User: My target is a type II toxin-antitoxin system toxin of the RelE/ParE family, from Micrococcales, and my binder is an antibody Fv.

Target sequence: MTEHKPVQLLDGSSVVLAIVRPSGACDTQEFLRSLNFRFLARYQRYLEYLRDGVLIKSPENFRRLSLPGSAAVVFEIKVDKYRLYIVRFRSAWYATHGRVKPKDNQVNQEIKKALEIFWEGIGDVS

Starting Fv: VH: EVQLVQSGAEVKKPGSSVKVSCKASGGTKSLFTTSWVRQAPGQGLEWMGGILPVNGGTNYAQKFQGRVTITADESTSTAYMELSSLRSEDTAVYYCARGPVGYTWLAIWGQGTLVTVSS VL: NFMLTQPHSVSESPGKTVTISCTRSSGSIGSNYVYWYQQRPGSAPTTVIYRNDKRASGVPDRFSGSIDSSSNSASLTISGLKTEDEADYYCQSSGSSGTVAVFGGGTKLTVL

Computed backbone of the complex, before any changes:
Amino acid sequence: MTEHKPVQLLDGSSVVLAIVRPSGACDTQEFLRSLNFRFLARYQRYLEYLRDGVLIKSPENFRRLSLPGSAAVVFEIKVDKYRLYIVRFRSAWYATHGRVKPKDNQVNQEIKKALEIFWEGIGDVS
Amino acid sequence: EVQLVQSGAEVKKPGSSVKVSCKASGGTKSLFTTSWVRQAPGQGLEWMGGILPVNGGTNYAQKFQGRVTITADESTSTAYMELSSLRSEDTAVYYCARGPVGYTWLAIWGQGTLVTVSS
Amino acid sequence: NFMLTQPHSVSESPGKTVTISCTRSSGSIGSNYVYWYQQRPGSAPTTVIYRNDKRASGVPDRFSGSIDSSSNSASLTISGLKTEDEADYYCQSSGSSGTVAVFGGGTKLTVL
């Protein structure tokens, strides 16, 4: 059982969260820390859309990356050259990490990384 | 709900400094900005500056540039505003306010801290 | 940056409608969202309108906000005026790509 629960990305929201690794690291917060004000404001708006059930333009700013039908589905939120990876699981969204957009042949590695961070941070759901 | 609780009233002499705290309770630690706004007796609201705690980025109104320092401690969910070289015209109620990233909507306000500067 | 100009005071009778203007000095009023705050004596401000025309939680339907590009202004309209609406009202917008906040001078609303 991890000692670190997912943290809220929006004030008062239990449905838009960021994963904290068992080490205490939060890759999403580290990513957000690296962004300038303008890109942070855009990510905040898209996270608010996810909280409120408002559609984000797809594929321009939001895209499903993993196969449908799995328990945890990986999405990306796109802002300029940046990508924030976020997992839909049950009734909530869990951001895992972000980076500059990968090359096409690296996208599968990012999907795998998102799922690894997600399951590691949620712990063994048995 | 997030609530902002500020430190108590202060009486200061001209030339000194004041540091007001603003602690968030029941809130998150991530995407928000904290602003500081003052209101002299009988006057309107005046934005002083603010901070984006996720990266520590600050912005100050030009009037206060060089005299105000805004900081945040994410581990205690507390923002601070320090105003130096106090003058009698700095007598005011100082508010903290929190909102979305950007100094757009000041959604949640602290109760205010009266700072009186007199000799 | 720009200034937001409000009338110093407005007054109206209970049950009537009042409109408080907020005129932007340079650039378009539509370039940035406008927010409205109510401040009762001795209290901190509270939001009544956010993002031009959306009521904050708990704010009665008789409060509404609007934007008029032809006069380069925003308006707060309060219908069915009640004595508890007597307060100071401030408009606010952002400038410099969201790096500063700009307040109007405030309007004292008297209900008589």

Where is the site?

Advisor: It spans a target loop from V7 to D11 and a mostly helical stretch from Q29 to E48. The structures and binding outcomes I describe are computed predictions, and none has been measured. Numbering runs sequentially along each chain, without an antibody scheme.

User: Heavy K29, in CDR-H1, only grazes target Q29. What does K29S do?

Advisor: It is expected to help, and becomes the baseline. The serine settles against target Q8, L10 and D11, hydrogen bonding to both the side chain and backbone of D11. A short polar residue probably fits this loop better than a long lysine.

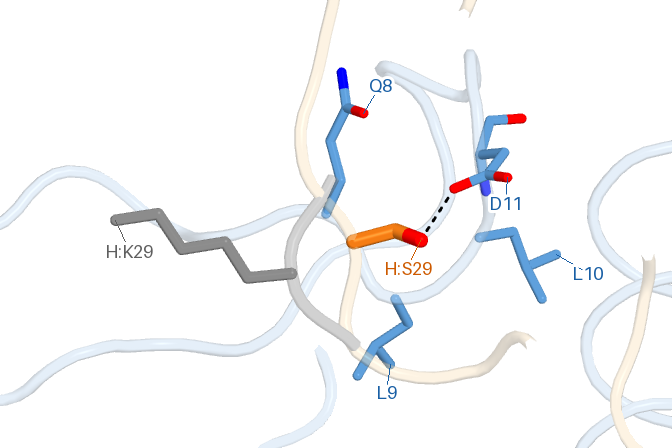
Heavy K29S, with the old side chain in gray, the new one in orange, and target Q8, L9, L10 and D11 in blue. The close-ups each come from a single predicted structure, whose polar contacts are dashed; the text goes by what most predictions agree on, which may be fewer bonds.

User: With that serine against target D11, what about heavy S29H?

Advisor: This mutation is expected to hurt badly, so serine stays. Histidine contacts target V7 and Q29 instead, giving up this position's hydrogen bonds to D11. Its ring may be too large for the serine's niche.

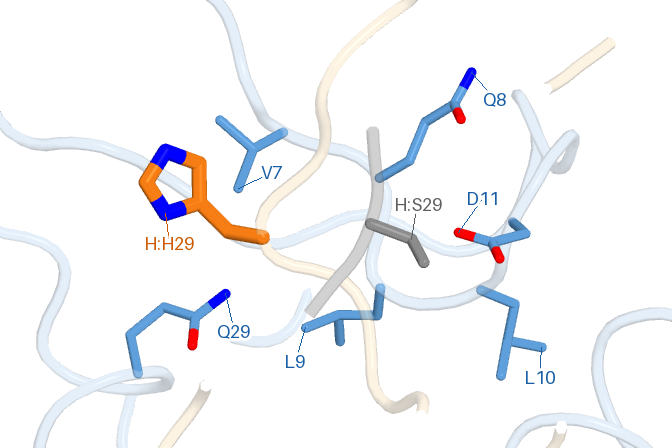
Heavy S29H beside the target's V7 to D11 loop and Q29.

User: Heavy Y103, in CDR-H3, just brushes target F37. How does Y103L fare?

Advisor: It is expected to hurt greatly, and is dropped. The variant has no reliably predicted placement on the target, and the tyrosine's light contact does not explain so large a loss.

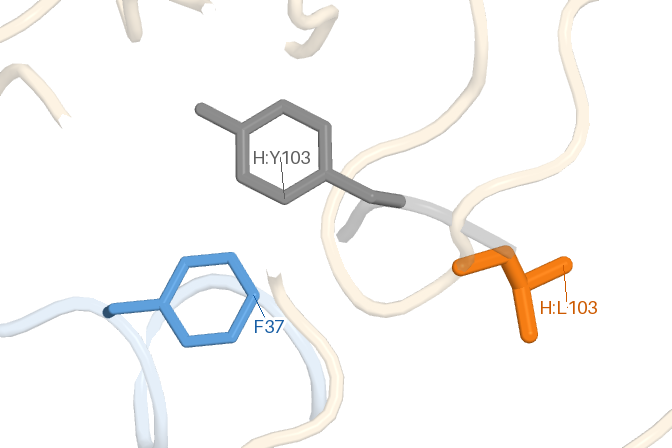
Heavy Y103L near target F37.

User: Light G95, in CDR-L3, has no consistent contact with the target. And G95D?

Advisor: That is expected to help, and it joins heavy K29S in the baseline. The aspartate makes no lasting target contact either, although heavy S29 now touches target L9. The effect may be indirect, but the contacts leave its cause unclear.

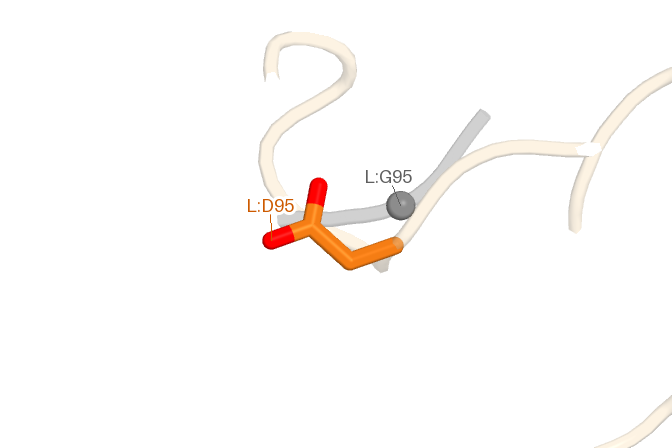
Light G95D, with no target residue close enough to draw.

User: Heavy S30 touches target L9, hydrogen bonds to Q29 and pairs its backbone with that of Q8. What happens with S30I?

Advisor: Isoleucine is expected to help a great deal, and is carried forward. It keeps the backbone bond to target Q8 and lies against V7, L9 and Q29. Covering the nonpolar V7 and L9 seems to be worth more than the serine's hydrogen bond to Q29.

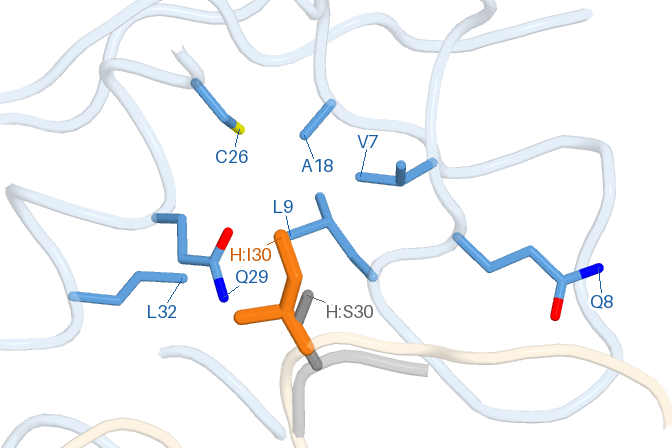
Heavy S30I among target V7, Q8, L9, Q29 and L32.

User: In CDR-H3, heavy P100 rests against target Q44. What is predicted for P100S?

Advisor: The mutation is expected to hurt, so proline remains. Serine only skims target Q44 and E48. The proline ring probably supplies contact surface, and may also hold the loop in shape.

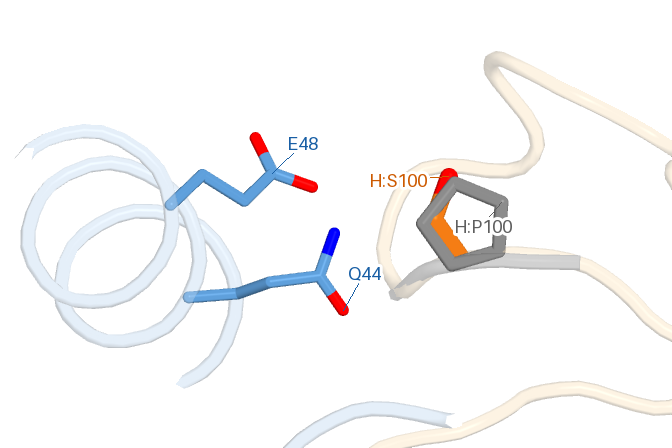
Heavy P100S with target Q44 and E48.

User: Heavy L52, in CDR-H2, lies against target F37 and L40. Suppose it becomes lysine, L52K?

Advisor: That is expected to hurt, and the baseline keeps leucine. Lysine still touches target F37 but loses L40, as does heavy N55. A charged side chain is probably a poor match for this hydrophobic patch.

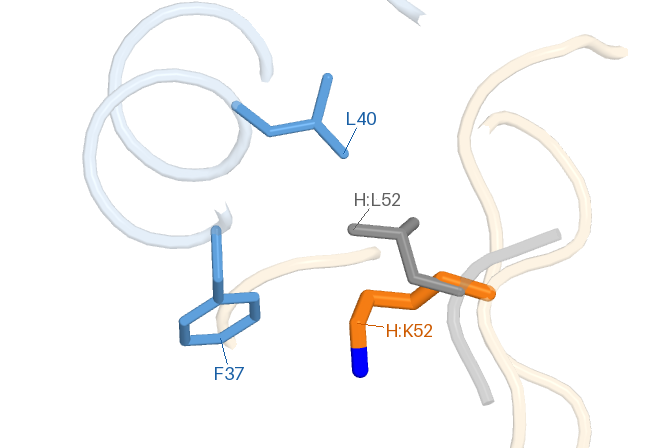
Heavy L52K next to target F37 and L40.

User: Heavy V101 contacts target L40, A41 and Q44, and its backbone hydrogen bonds to Q44. What about V101W?

Advisor: Tryptophan is expected to hurt severely, and is not kept. It retains those contacts and adds target F37, while heavy N55 loses target L40. The contacts do not readily explain the size of the loss, though the bulky ring may strain the fit.

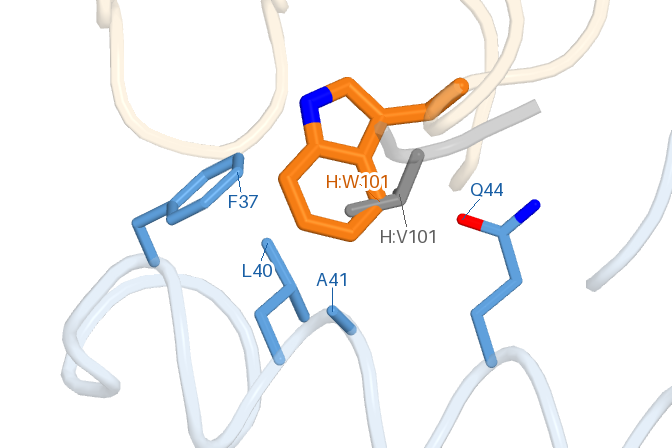
Heavy V101W with target F37, L40, A41 and Q44.

User: Heavy I30 covers target V7, L9 and Q29. How does I30L compare?

Advisor: It is expected to make little difference, so isoleucine stays. Leucine holds the same contacts, including the backbone bond to target Q8, and also reaches L32. Either aliphatic shape appears to suit this patch.

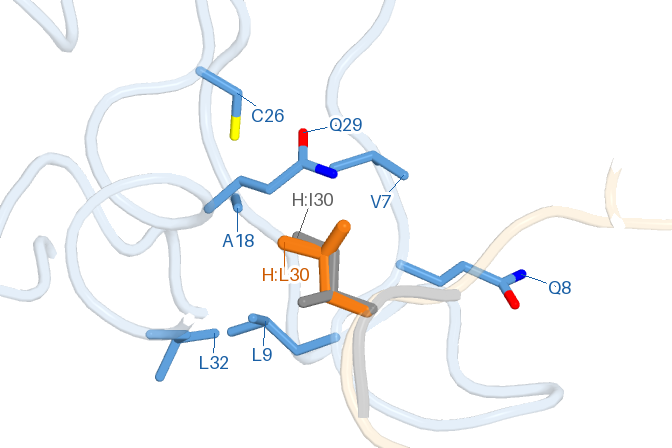
Heavy I30L among target V7, Q8, L9, Q29 and L32.

User: Heavy S29 sits against target Q8, L10 and D11, with a hydrogen bond to D11. What does S29F do?

Advisor: It is expected to hurt a lot, and is set aside. Phenylalanine touches the same residues but lacks the hydrogen bond, and the salt bridge from heavy R98 to target D11 disappears. Together with lysine and histidine, it suggests that large side chains here fit poorly around D11.

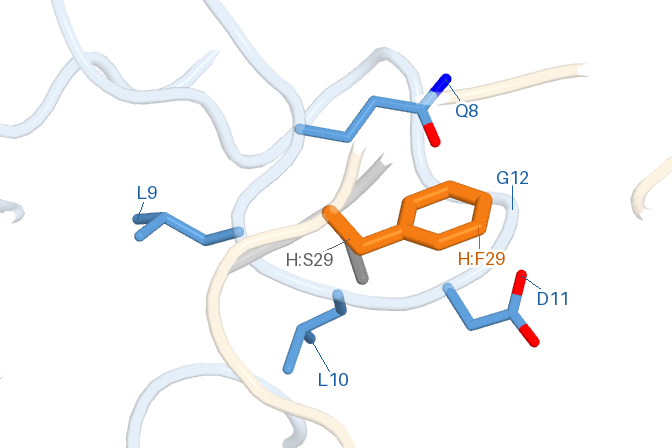
Heavy S29F beside target Q8, L9, L10, D11 and G12.

User: Heavy L31 pairs its backbone with that of target L9 and leans on L10 and L32. What about L31G?

Advisor: Glycine is expected to hurt sharply, so leucine is retained. No dependable complex is predicted, leaving no new contacts to describe. Removing the side chain probably sacrifices hydrophobic contact and loosens the loop.

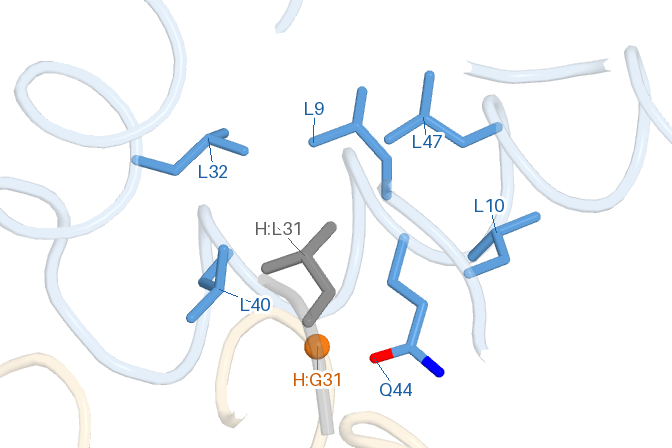
Heavy L31G with target L9, L10, L32, L40, Q44 and L47.

User: Heavy V54 touches target L32, R33 and L40, and its backbone hydrogen bonds to R33. How does V54Y do?

Advisor: This variant is expected to hurt, and valine stays. Tyrosine contacts only target R33, without the backbone bond, and heavy L52 and N55 both lose target L40. The ring may keep CDR-H2 from seating closely.

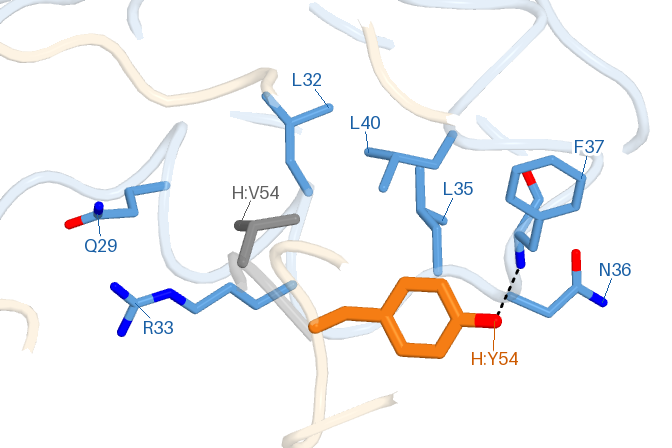
Heavy V54Y near target L32, R33, L35, F37 and L40.

User: Back at heavy L31, which lies on target L10 and L32, what about L31N?

Advisor: Asparagine is expected to hurt greatly, and the baseline stands. As with glycine, the binder's placement is uncertain. Since asparagine is near leucine in size but polar, the position probably needs hydrophobic character as well as volume.

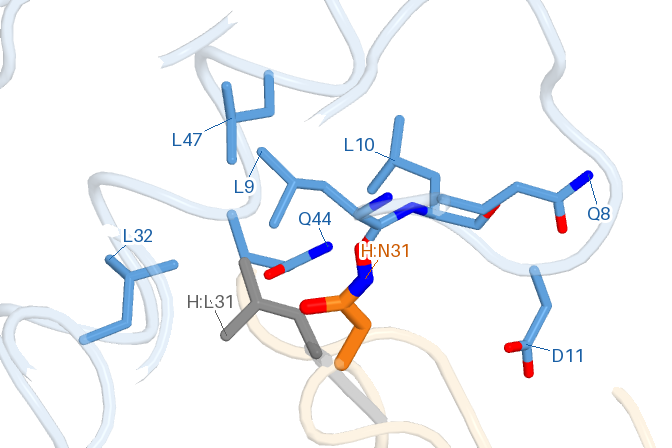
Heavy L31N with target L9, L10, L32, Q44 and L47.

User: Heavy I108, in CDR-H3, makes glancing contact with target D11. And I108L?

Advisor: Predicted binding is about the same, so isoleucine remains. Leucine has no persistent target contact, which fits a conservative swap at the edge of the interface.

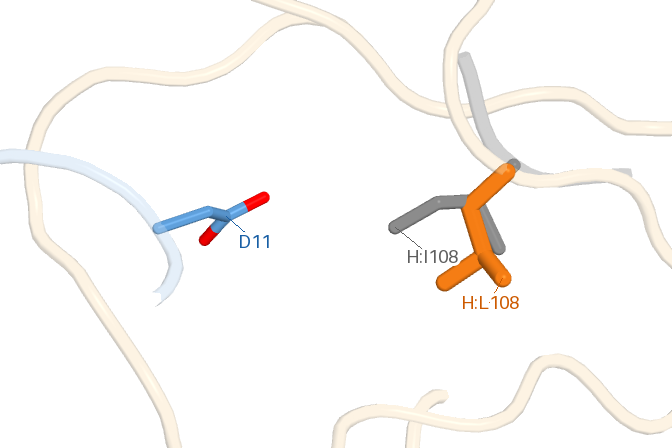
Heavy I108L near target D11.

User: Heavy T28 lightly touches target Q8. What comes of T28K?

Advisor: It is expected neither to help nor to hurt, and is not adopted. Lysine merely brushes target V7 and Q8, and probably stays largely in solvent.

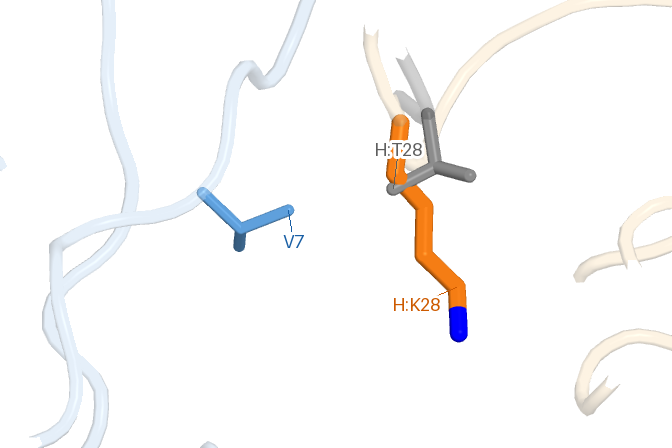
Heavy T28K near target V7.

User: Light S97 grazes target F37. What does S97K do?

Advisor: No real change is expected, and serine is kept. Lysine has the same faint contact with target F37, while heavy V54 loses target L40. This light chain position seems too peripheral for the swap to matter.

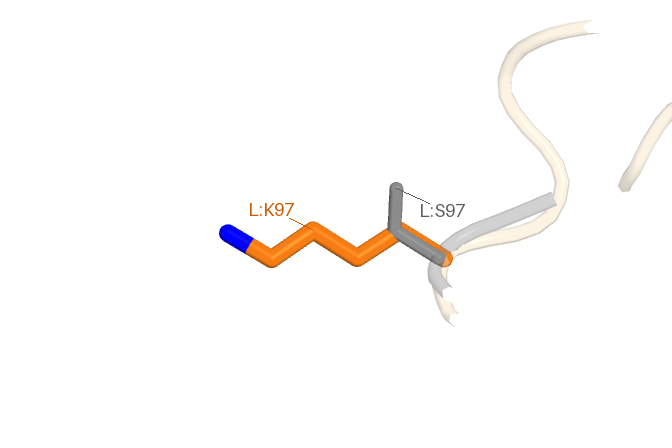
Light S97K, with no target residue near enough to show.

User: Heavy V54 lies against target L32, R33 and L40. How about V54W?

Advisor: It is expected to hurt badly, so valine stays. Tryptophan touches target R33 and L40 but loses L32 and the backbone bond to R33. Heavy L31 also loses its backbone pairing with target L9 and its contact with L10. As with tyrosine, bulk is the likely problem, and here it seems to disturb CDR-H1 too.

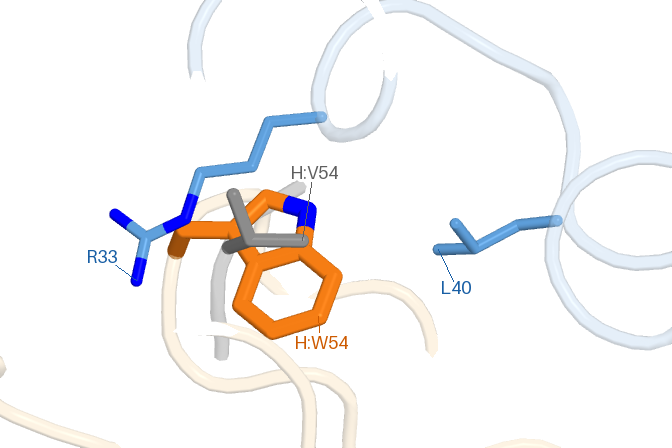
Heavy V54W with target R33 and L40, the old binder overlaid on the new pose.

User: Which variant is best overall?

Advisor: The one with heavy K29S/S30I and light G95D. It is predicted to bind far better than the start, and its interface is modelled with confidence.

Its sequence: VH: EVQLVQSGAEVKKPGSSVKVSCKASGGTSILFTTSWVRQAPGQGLEWMGGILPVNGGTNYAQKFQGRVTITADESTSTAYMELSSLRSEDTAVYYCARGPVGYTWLAIWGQGTLVTVSS VL: NFMLTQPHSVSESPGKTVTISCTRSSGSIGSNYVYWYQQRPGSAPTTVIYRNDKRASGVPDRFSGSIDSSSNSASLTISGLKTEDEADYYCQSSDSSGTVAVFGGGTKLTVL

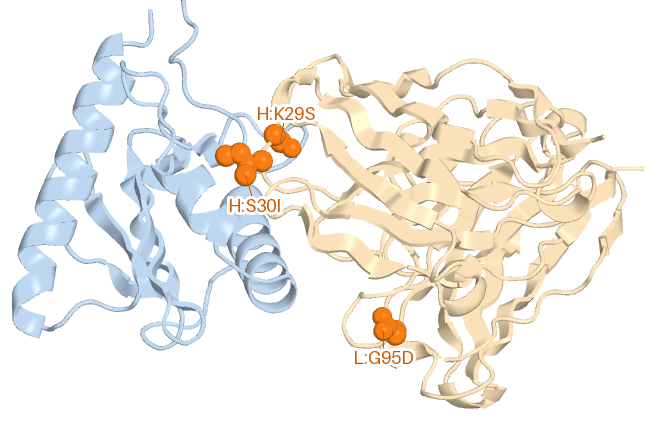
The whole final complex, with the target in pale blue, the binder in pale orange and the side chains that differ from the start as orange spheres.

User: What does this target want from a binder?

Advisor: The predictions favor a CDR-H1 that pairs its backbone with target Q8 and L9. It does best with a small hydrogen-bonding serine at heavy 29, isoleucine or leucine at heavy 30, and leucine at heavy 31. Heavy S29 and R98 together engage target D11.

On the helical side, they favor modest nonpolar side chains: heavy L52, V54, P100 and V101 over target L32, F37, L40, A41 and Q44. Tyrosine is preferred to leucine at heavy 103, and aspartate to glycine at light 95, both for unclear reasons. Heavy N55 and E74 also meet target R33, and light T99 meets target F37, though no variant tests them.

The predictions argue against large residues at heavy 29, aromatic bulk at heavy 54 or 101, glycine or asparagine at heavy 31, lysine at heavy 52, and serine at heavy 100. The mutations at heavy 28, heavy 108 and light 97, all on the rim, are expected to change little.